Q: The target is an S1 motif domain-containing protein from Micromonosporaceae: MRGWATMSPDAWSLLDGRAERARRSWTETKSALPVGERVRARVLATIRFGVFVEIDGQPDALGLVEIATLPRGGELPAIGVYLDLVVVNHADHNRQVRLRPATEAVE

The starting minibinder is: MSELEKAKKKLEKLMDKFEKAANAGDLNGYIETKDEKEFLNYLKKMTKKAKSPKEVKTLLIMFRVVFGFEQ

Backbone model:
Amino acid sequence: MRGWATMSPDAWSLLDGRAERARRSWTETKSALPVGERVRARVLATIRFGVFVEIDGQPDALGLVEIATLPRGGELPAIGVYLDLVVVNHADHNRQVRLRPATEAVE
Amino acid sequence: MSELEKAKKKLEKLMDKFEKAANAGDLNGYIETKDEKEFLNYLKKMTKKAKSPKEVKTLLIMFRVVFGFEQ
């Protein structure tokens, strides 16, 4: 179970601070980032079930890209990389914006 | 009871409180995924194995970030 242990205690502490800001800003975040909104976001950290991101325009929000929404067989995005994402859910219990890759549909 | 044992018991009680609230439907919007269930089980395992209060503090932070539960 390597994914859980790959983040440093310092990285968890930084995420904890953002999670506190996300809690305080949650109502504003949901209003600014409705489901379906397309966003640009920067990778903060990865864990086994997803990729934590900072969302452009909403720096207090905490985003999570669930691992199941990422391409199979590819490498996880590196810290600091920008992703093009779509809001899929507002997770009220932990005040996280759930996101998936913005996949351009071919008709 | 040692500092370590006190820290472990406090975190274990918090995780138990979370599970009880989740099972009772008291967590607004919470839908347990397989990955979140596995992560909670991992945190419980690592709490039992922790060798220092600092390790327990990191596990508490991991729990707070992922589950958003303070009570």
């Amino acid at each position: 179970m390597r994914g859980w242990a790959t983040m440093s205690p310092d990285a968890w502490s930084l995420l904890d601070g953002r999670a506190e800001r996300a809690r305080r800003s949650w109502t504003e975040t949901k209003s600014a980032l409705p489901v379906g909104e397309r966003v640009r976001a920067r990778v903060l950290a990865t864990i086994r079930f997803g990729v934590f991101v900072e969302i452009d325009g909403q720096p207090d929000a905490l985003g999570l890209v669930e691992i199941a929404t990422l391409p199979r067989g590819g490498e996880l995005p590196a810290i600091g990389v920008y992703l093009d994402l779509v809001v899929v859910n507002h997770a009220d219990h932990n005040r996280q914006v759930r996101l998936r890759p913005a996949t351009e549909a071919v008709e | 009871m040692s500092e370590l044992e006190k820290a472990k018991k406090k975190l274990e009680k918090l995780m138990d409180k979370f599970e009880k609230a989740a099972n009772a439907g008291d967590l607004n919007g919470y839908i347990e995924t397989k990955d979140e269930k596995e992560f909670l089980n991992y945190l419980k395992k690592m709490t039992k194995k922790a060798k220092s209060p600092k390790e327990v503090k990191t596990l508490l932070i991991m729990f707070r970030v992922v589950f958003g539960f303070e009570q």

How does it sit?

A: Binder helix 2 sets F39 against target W4, W12 and F49. Helix 3 packs V65 and V66 against target W12 and pairs R64 with target D16, while binder loops reach target H93 and R95. All structures and binding outcomes here are computed, not measured.

Q: Binder I61, in helix 3, touches target W12 and D16. Does I61K make it bind better?

A: Yes, predicted binding goes up. Lysine leaves W12, stays against D16 and hydrogen-bonds to target S13, probably suiting this polar, acidic patch. This mutant becomes the reference, on which further swaps build.

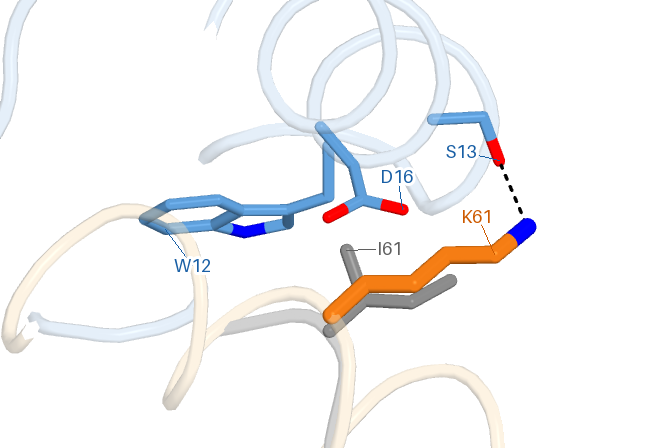
I61K beside target W12, S13 and D16, with the old side chain gray, the new orange and target residues blue. Here and below, any dashes link polar atoms that lie close in one sampled model; the text follows the consensus of the predictions, so the two can differ.

Q: Are E32L, K61I and M62Q beneficial together? Loop residue E32 has no steady partner, K61 bonds to target S13, and helix 3's M62 touches target W12.

A: No, they are predicted to be very detrimental. I61 and Q62 both touch W12, but the S13 bond disappears, which may explain part of the drop.

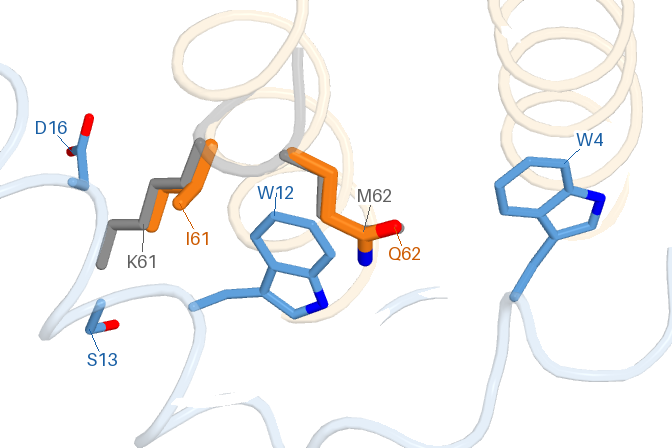
K61I and M62Q near target W4, W12, S13 and D16.

Q: Binder Y30, E36, T58 and M62 touch target H93, F49, P9 and W12, respectively. Do Y30K, E36Q, T58N and M62Q enhance affinity?

A: Yes, predicted affinity is enhanced, making this the reference. Those partners remain, though Q36 only grazes F49. Binder N58 hydrogen-bonds to P9's backbone, E32 bonds to H93, and F39 reaches target I47. These additions probably help, but no swap can be credited alone.

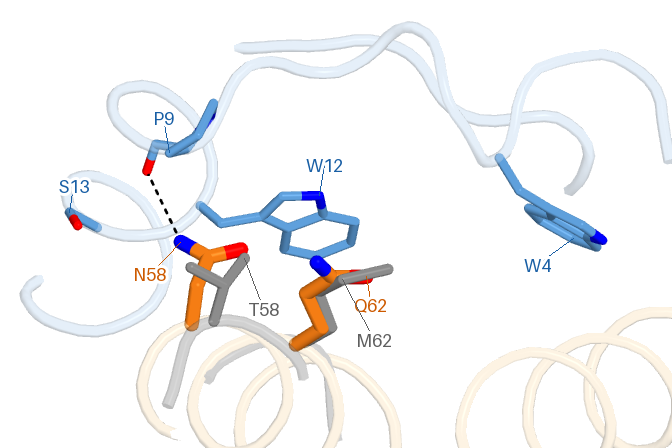
T58N and M62Q near target W4, P9, W12 and S13.

Q: What is the impact of L27F, F39I, K61R and R64M? Loop residue L27 grazes target H93, F39 meets the target's aromatic patch, and K61 and R64 contact target D16.

A: Strongly negative, most likely: no reliable pose is predicted. Losing both an aromatic ring and a salt bridge could be responsible.

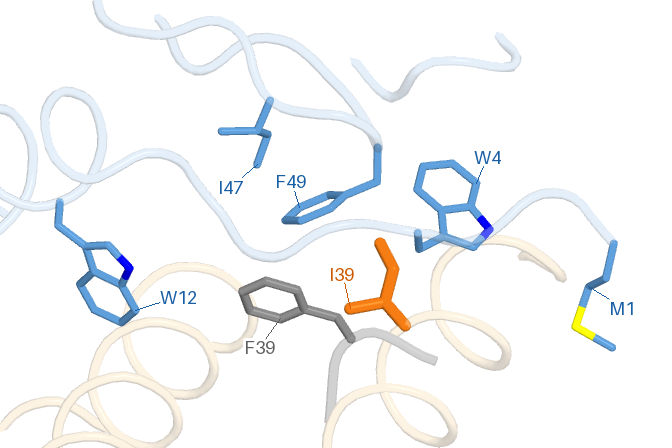
F39I near target W4, W12, I47 and F49.

Q: Binder Q36 grazes target F49, V66 rests on target W12 and F49, and F67 brushes target H93 and N94. Do Q36W, V66T and F67N improve complementarity?

A: No, modelled binding worsens sharply. W36 finds no steady partner, T66 and N67 keep similar contacts, and binder E32 loses its bonds to target H93 and R98. Polar threonine may also suit the aromatic surface poorly.

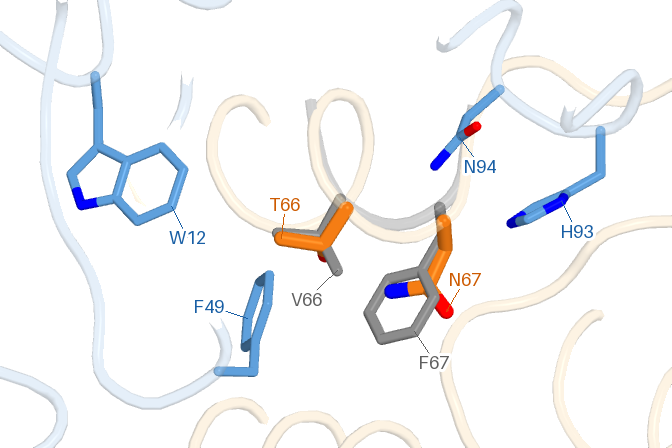
V66T and F67N near target W12, F49, H93 and N94.

Q: Do D35G, F39D, Y42F and R64V destabilize association? In helix 2, D35 touches target F49, F39 the aromatic patch and Y42 target W4; R64 pairs with target D16.

A: Yes, association is predicted to be far less stable, with no dependable placement. A charge against hydrophobic rings is plausibly costly, and glycine may loosen the helix.

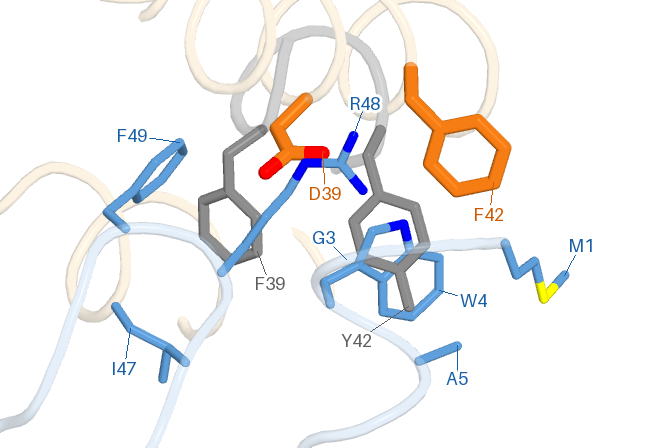
F39D and Y42F near target W4, I47, R48 and F49.

Q: Binder E38 grazes target W4, and F67 target H93 and N94. G68's backbone bonds to target R95, and E70 pairs with target R23 and R95. Do E38M, F67T, G68S and E70D give better binding?

A: No, predicted binding is much worse, and the pose is uncertain. The binder's tail may need glycine's flexibility or glutamate's reach.

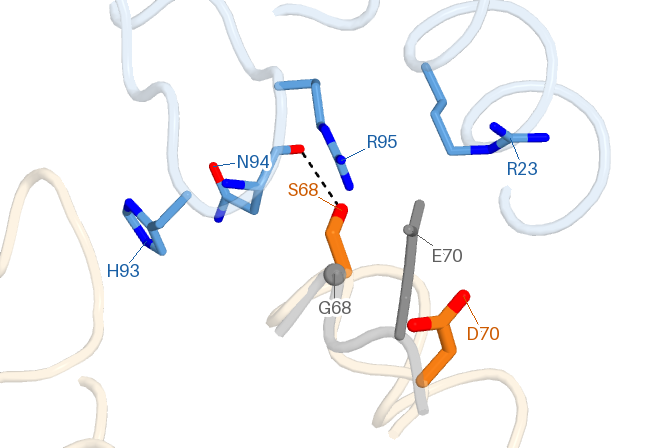
G68S and E70D near target R23, H93, N94 and R95.

Q: Can D35M, Y42L, K61W and Q62L be considered beneficial? The old residues contact target F49, W4, S13 with D16, and W12, respectively.

A: No, they look highly detrimental, yielding no convincing predicted complex. Hydrophobic bulk may be a poor substitute for lysine beside D16.

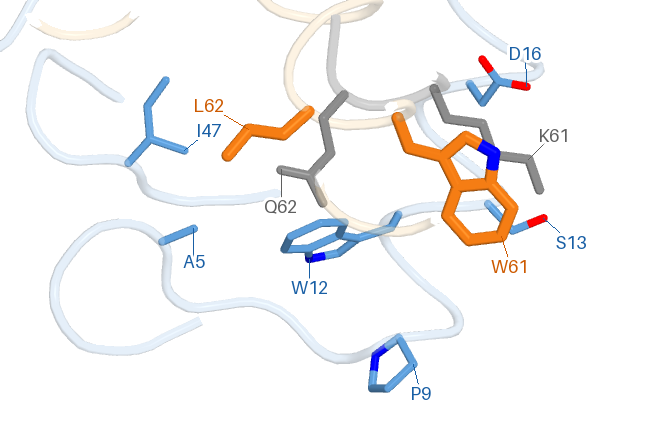
K61W and Q62L near target P9, W12, S13 and D16.

Q: Binder K30 rests on target H93, which L27 and F67 brush, and F39 occupies the aromatic patch. Does the L27R, K30L, F39W, F67M mutant show enhanced affinity?

A: No, computed affinity is greatly diminished. R27, L30 and M67 only graze H93, W39 loses target W4, and binder N58 loses its hydrogen bond. Tryptophan may be too bulky here.

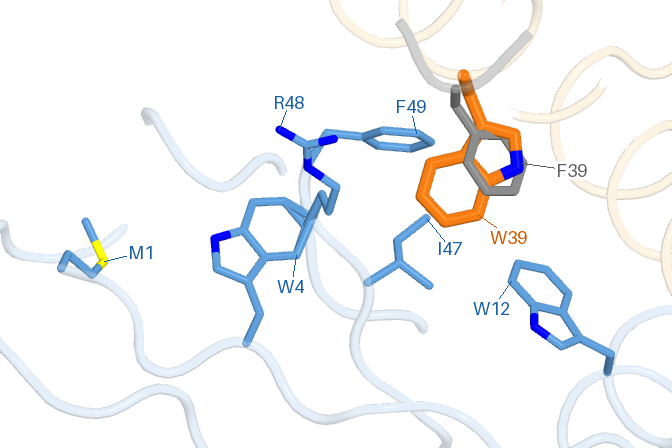
F39W near target W4, W12, I47 and F49.

Q: How do K30S, E32Q and R64K affect binding? K30 and E32 contact target H93, E32 also pairs with target R98, and R64 with target D16.

A: Very negatively, according to the prediction. K64 keeps its salt bridge, but S30 hardly reaches H93, Q32 has no steady partner, and binder G68 loses its bond to target R95. Weakened loop anchoring is a likely cause.

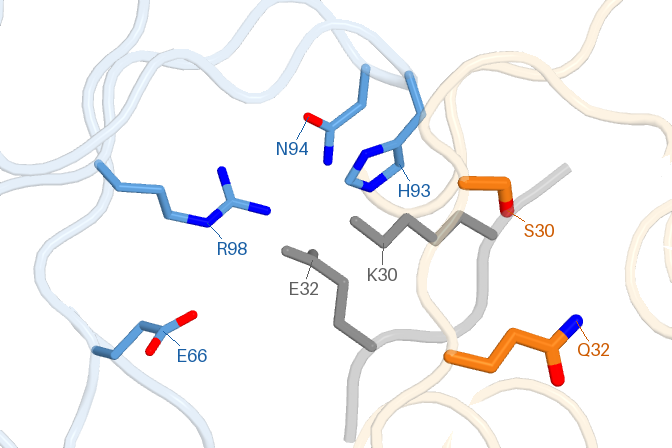
E32Q and K30S near target E66, H93, N94 and R98.

Q: Do D35Y, F39V and Q62E improve the fit? D35 touches target F49, Q62 target W12, and F39 both.

A: No, expected binding worsens greatly, and no trustworthy arrangement emerges. Valine may be too small to cover the patch.

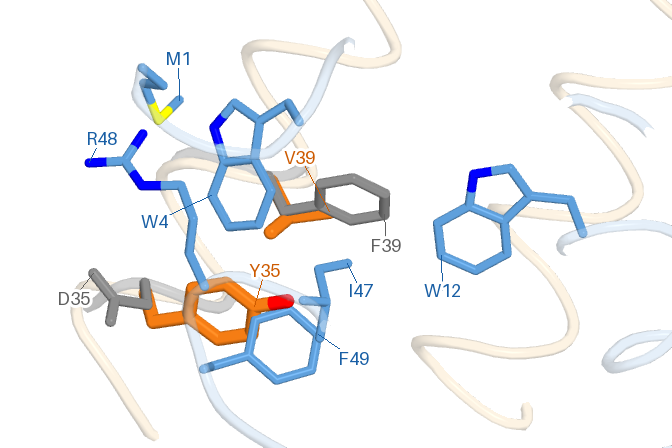
F39V and D35Y, laid onto the earlier design's pose, near target W4, W12, I47 and F49.

Q: In the binder's loops, M1 and G29 lack steady partners, while L27 grazes target H93. Do M1N, L27P and G29A make association less stable?

A: No, predicted association becomes more stable, and this mutant is now the reference. The unchanged contacts don't explain it; proline and alanine might stiffen the loop.

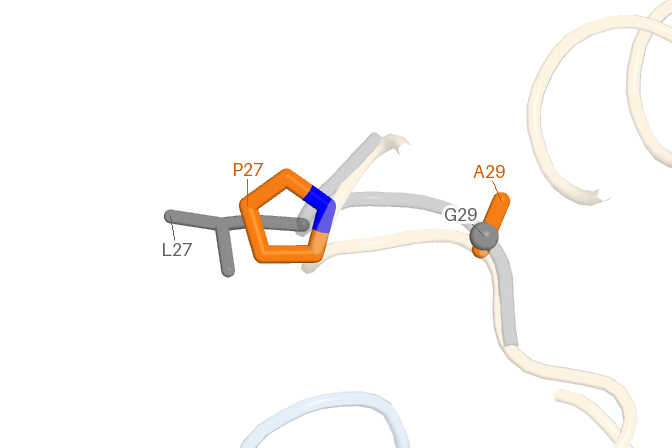
L27P and G29A, with no target residue close enough to draw.

Q: Binder N28 brushes target H93, K30 leans on it, and F39 spans the aromatic patch. Do N28T, K30T and F39T make it bind better?

A: No, it is predicted to bind far worse. The H93 contacts persist, but T39 trades its packing for a hydrogen bond to target R48, and binder Y42 loses target W4. That bond probably cannot replace the ring's coverage.

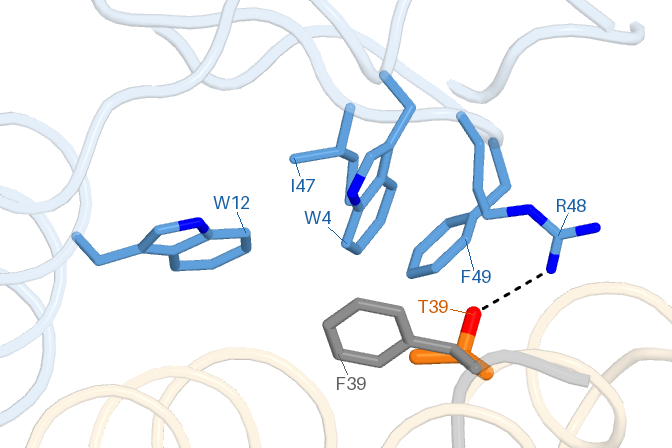
F39T near target W4, W12, I47, R48 and F49.

Q: Are P27L, F39I and Q62I beneficial? P27 grazes target H93, F39 covers the patch, and Q62 touches target W12.

A: No, they are detrimental in the model. L27 and I62 keep those contacts, but I39 retains only target W4 and F49, and binder N58 leaves target P9. Isoleucine seems an incomplete substitute for phenylalanine.

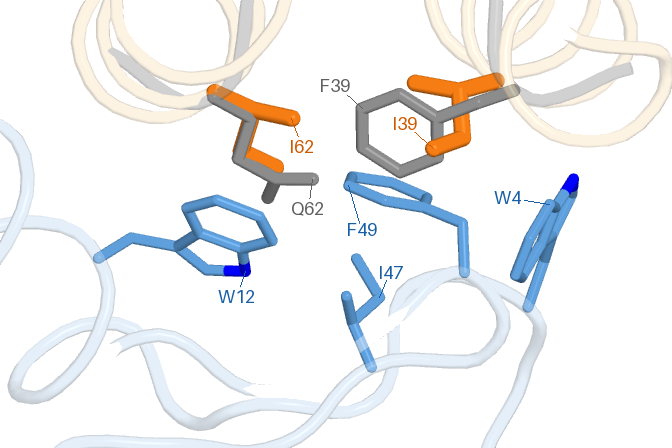
F39I and Q62I near target W4, W12, I47 and F49.

Q: Do Y42V, N58I, Q62E and G68T enhance affinity over the reference? The old residues contact target W4, P9, W12 and R95, respectively.

A: No, predicted affinity is much diminished, and the pose shifts. V42 keeps W4, I58 meets target M7, and E62 pairs with target R48, but T68 loses R95 and binder F39 loses W12. The new contacts apparently fail to compensate.

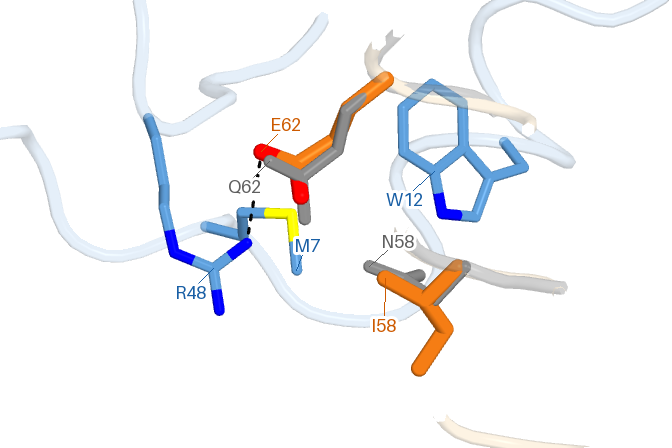
Q62E and N58I near target M7, W12 and R48, with the old binder laid onto the new pose.

Q: Binder D35 touches target F49, E38 grazes target W4, and N58 bonds to target P9. How would you describe the impact of D35L, E38W and N58Y?

A: Negative for predicted binding. L35 keeps F49 and W38 meets target R48, but Y58 touches P9 without bonding, and binder F39 loses target I47. Those losses may outweigh the added packing.

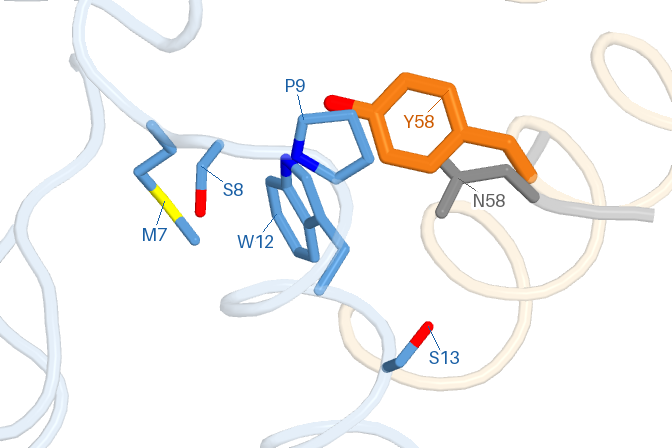
N58Y near target M7, P9, W12 and S13.

Q: Which design is best overall?

A: The one carrying M1N, L27P, G29A, Y30K, E36Q, T58N, I61K and M62Q. It has a confidently modelled interface and is predicted to bind far better than the start: NSELEKAKKKLEKLMDKFEKAANAGDPNAKIETKDQKEFLNYLKKMTKKAKSPKEVKNLLKQFRVVFGFEQ

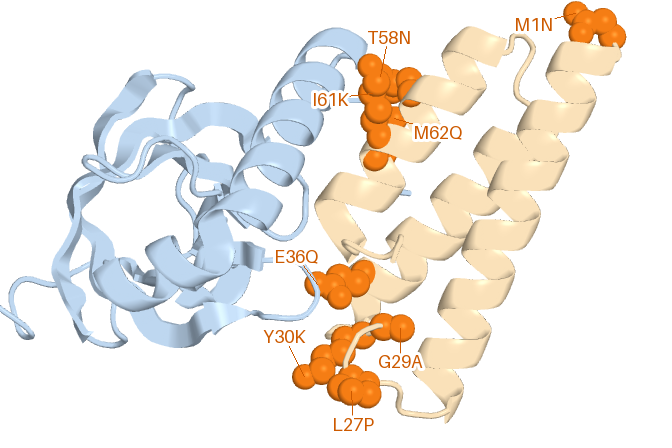
The final complex, with the target pale blue, the binder pale orange and side chains that differ from the start as orange spheres.

Q: What does this target want from a binder?

A: The predictions favor a hydrophobic center: phenylalanine at binder position 39 across target W4, W12, I47 and F49, supported by binder Y42, V65 and V66. Around it they favor polar partners: N58 for target P9's backbone, K61 and R64 for the target's S13 and D16 patch, K30 and E32 for the target's H93 and R98 region, and G68 for a backbone bond to target R95.

They disfavor replacing F39, making positions 58 or 61 hydrophobic, and disturbing the loop anchors. Only I61K is tested alone, so the other preferences are inferred from grouped swaps and contacts.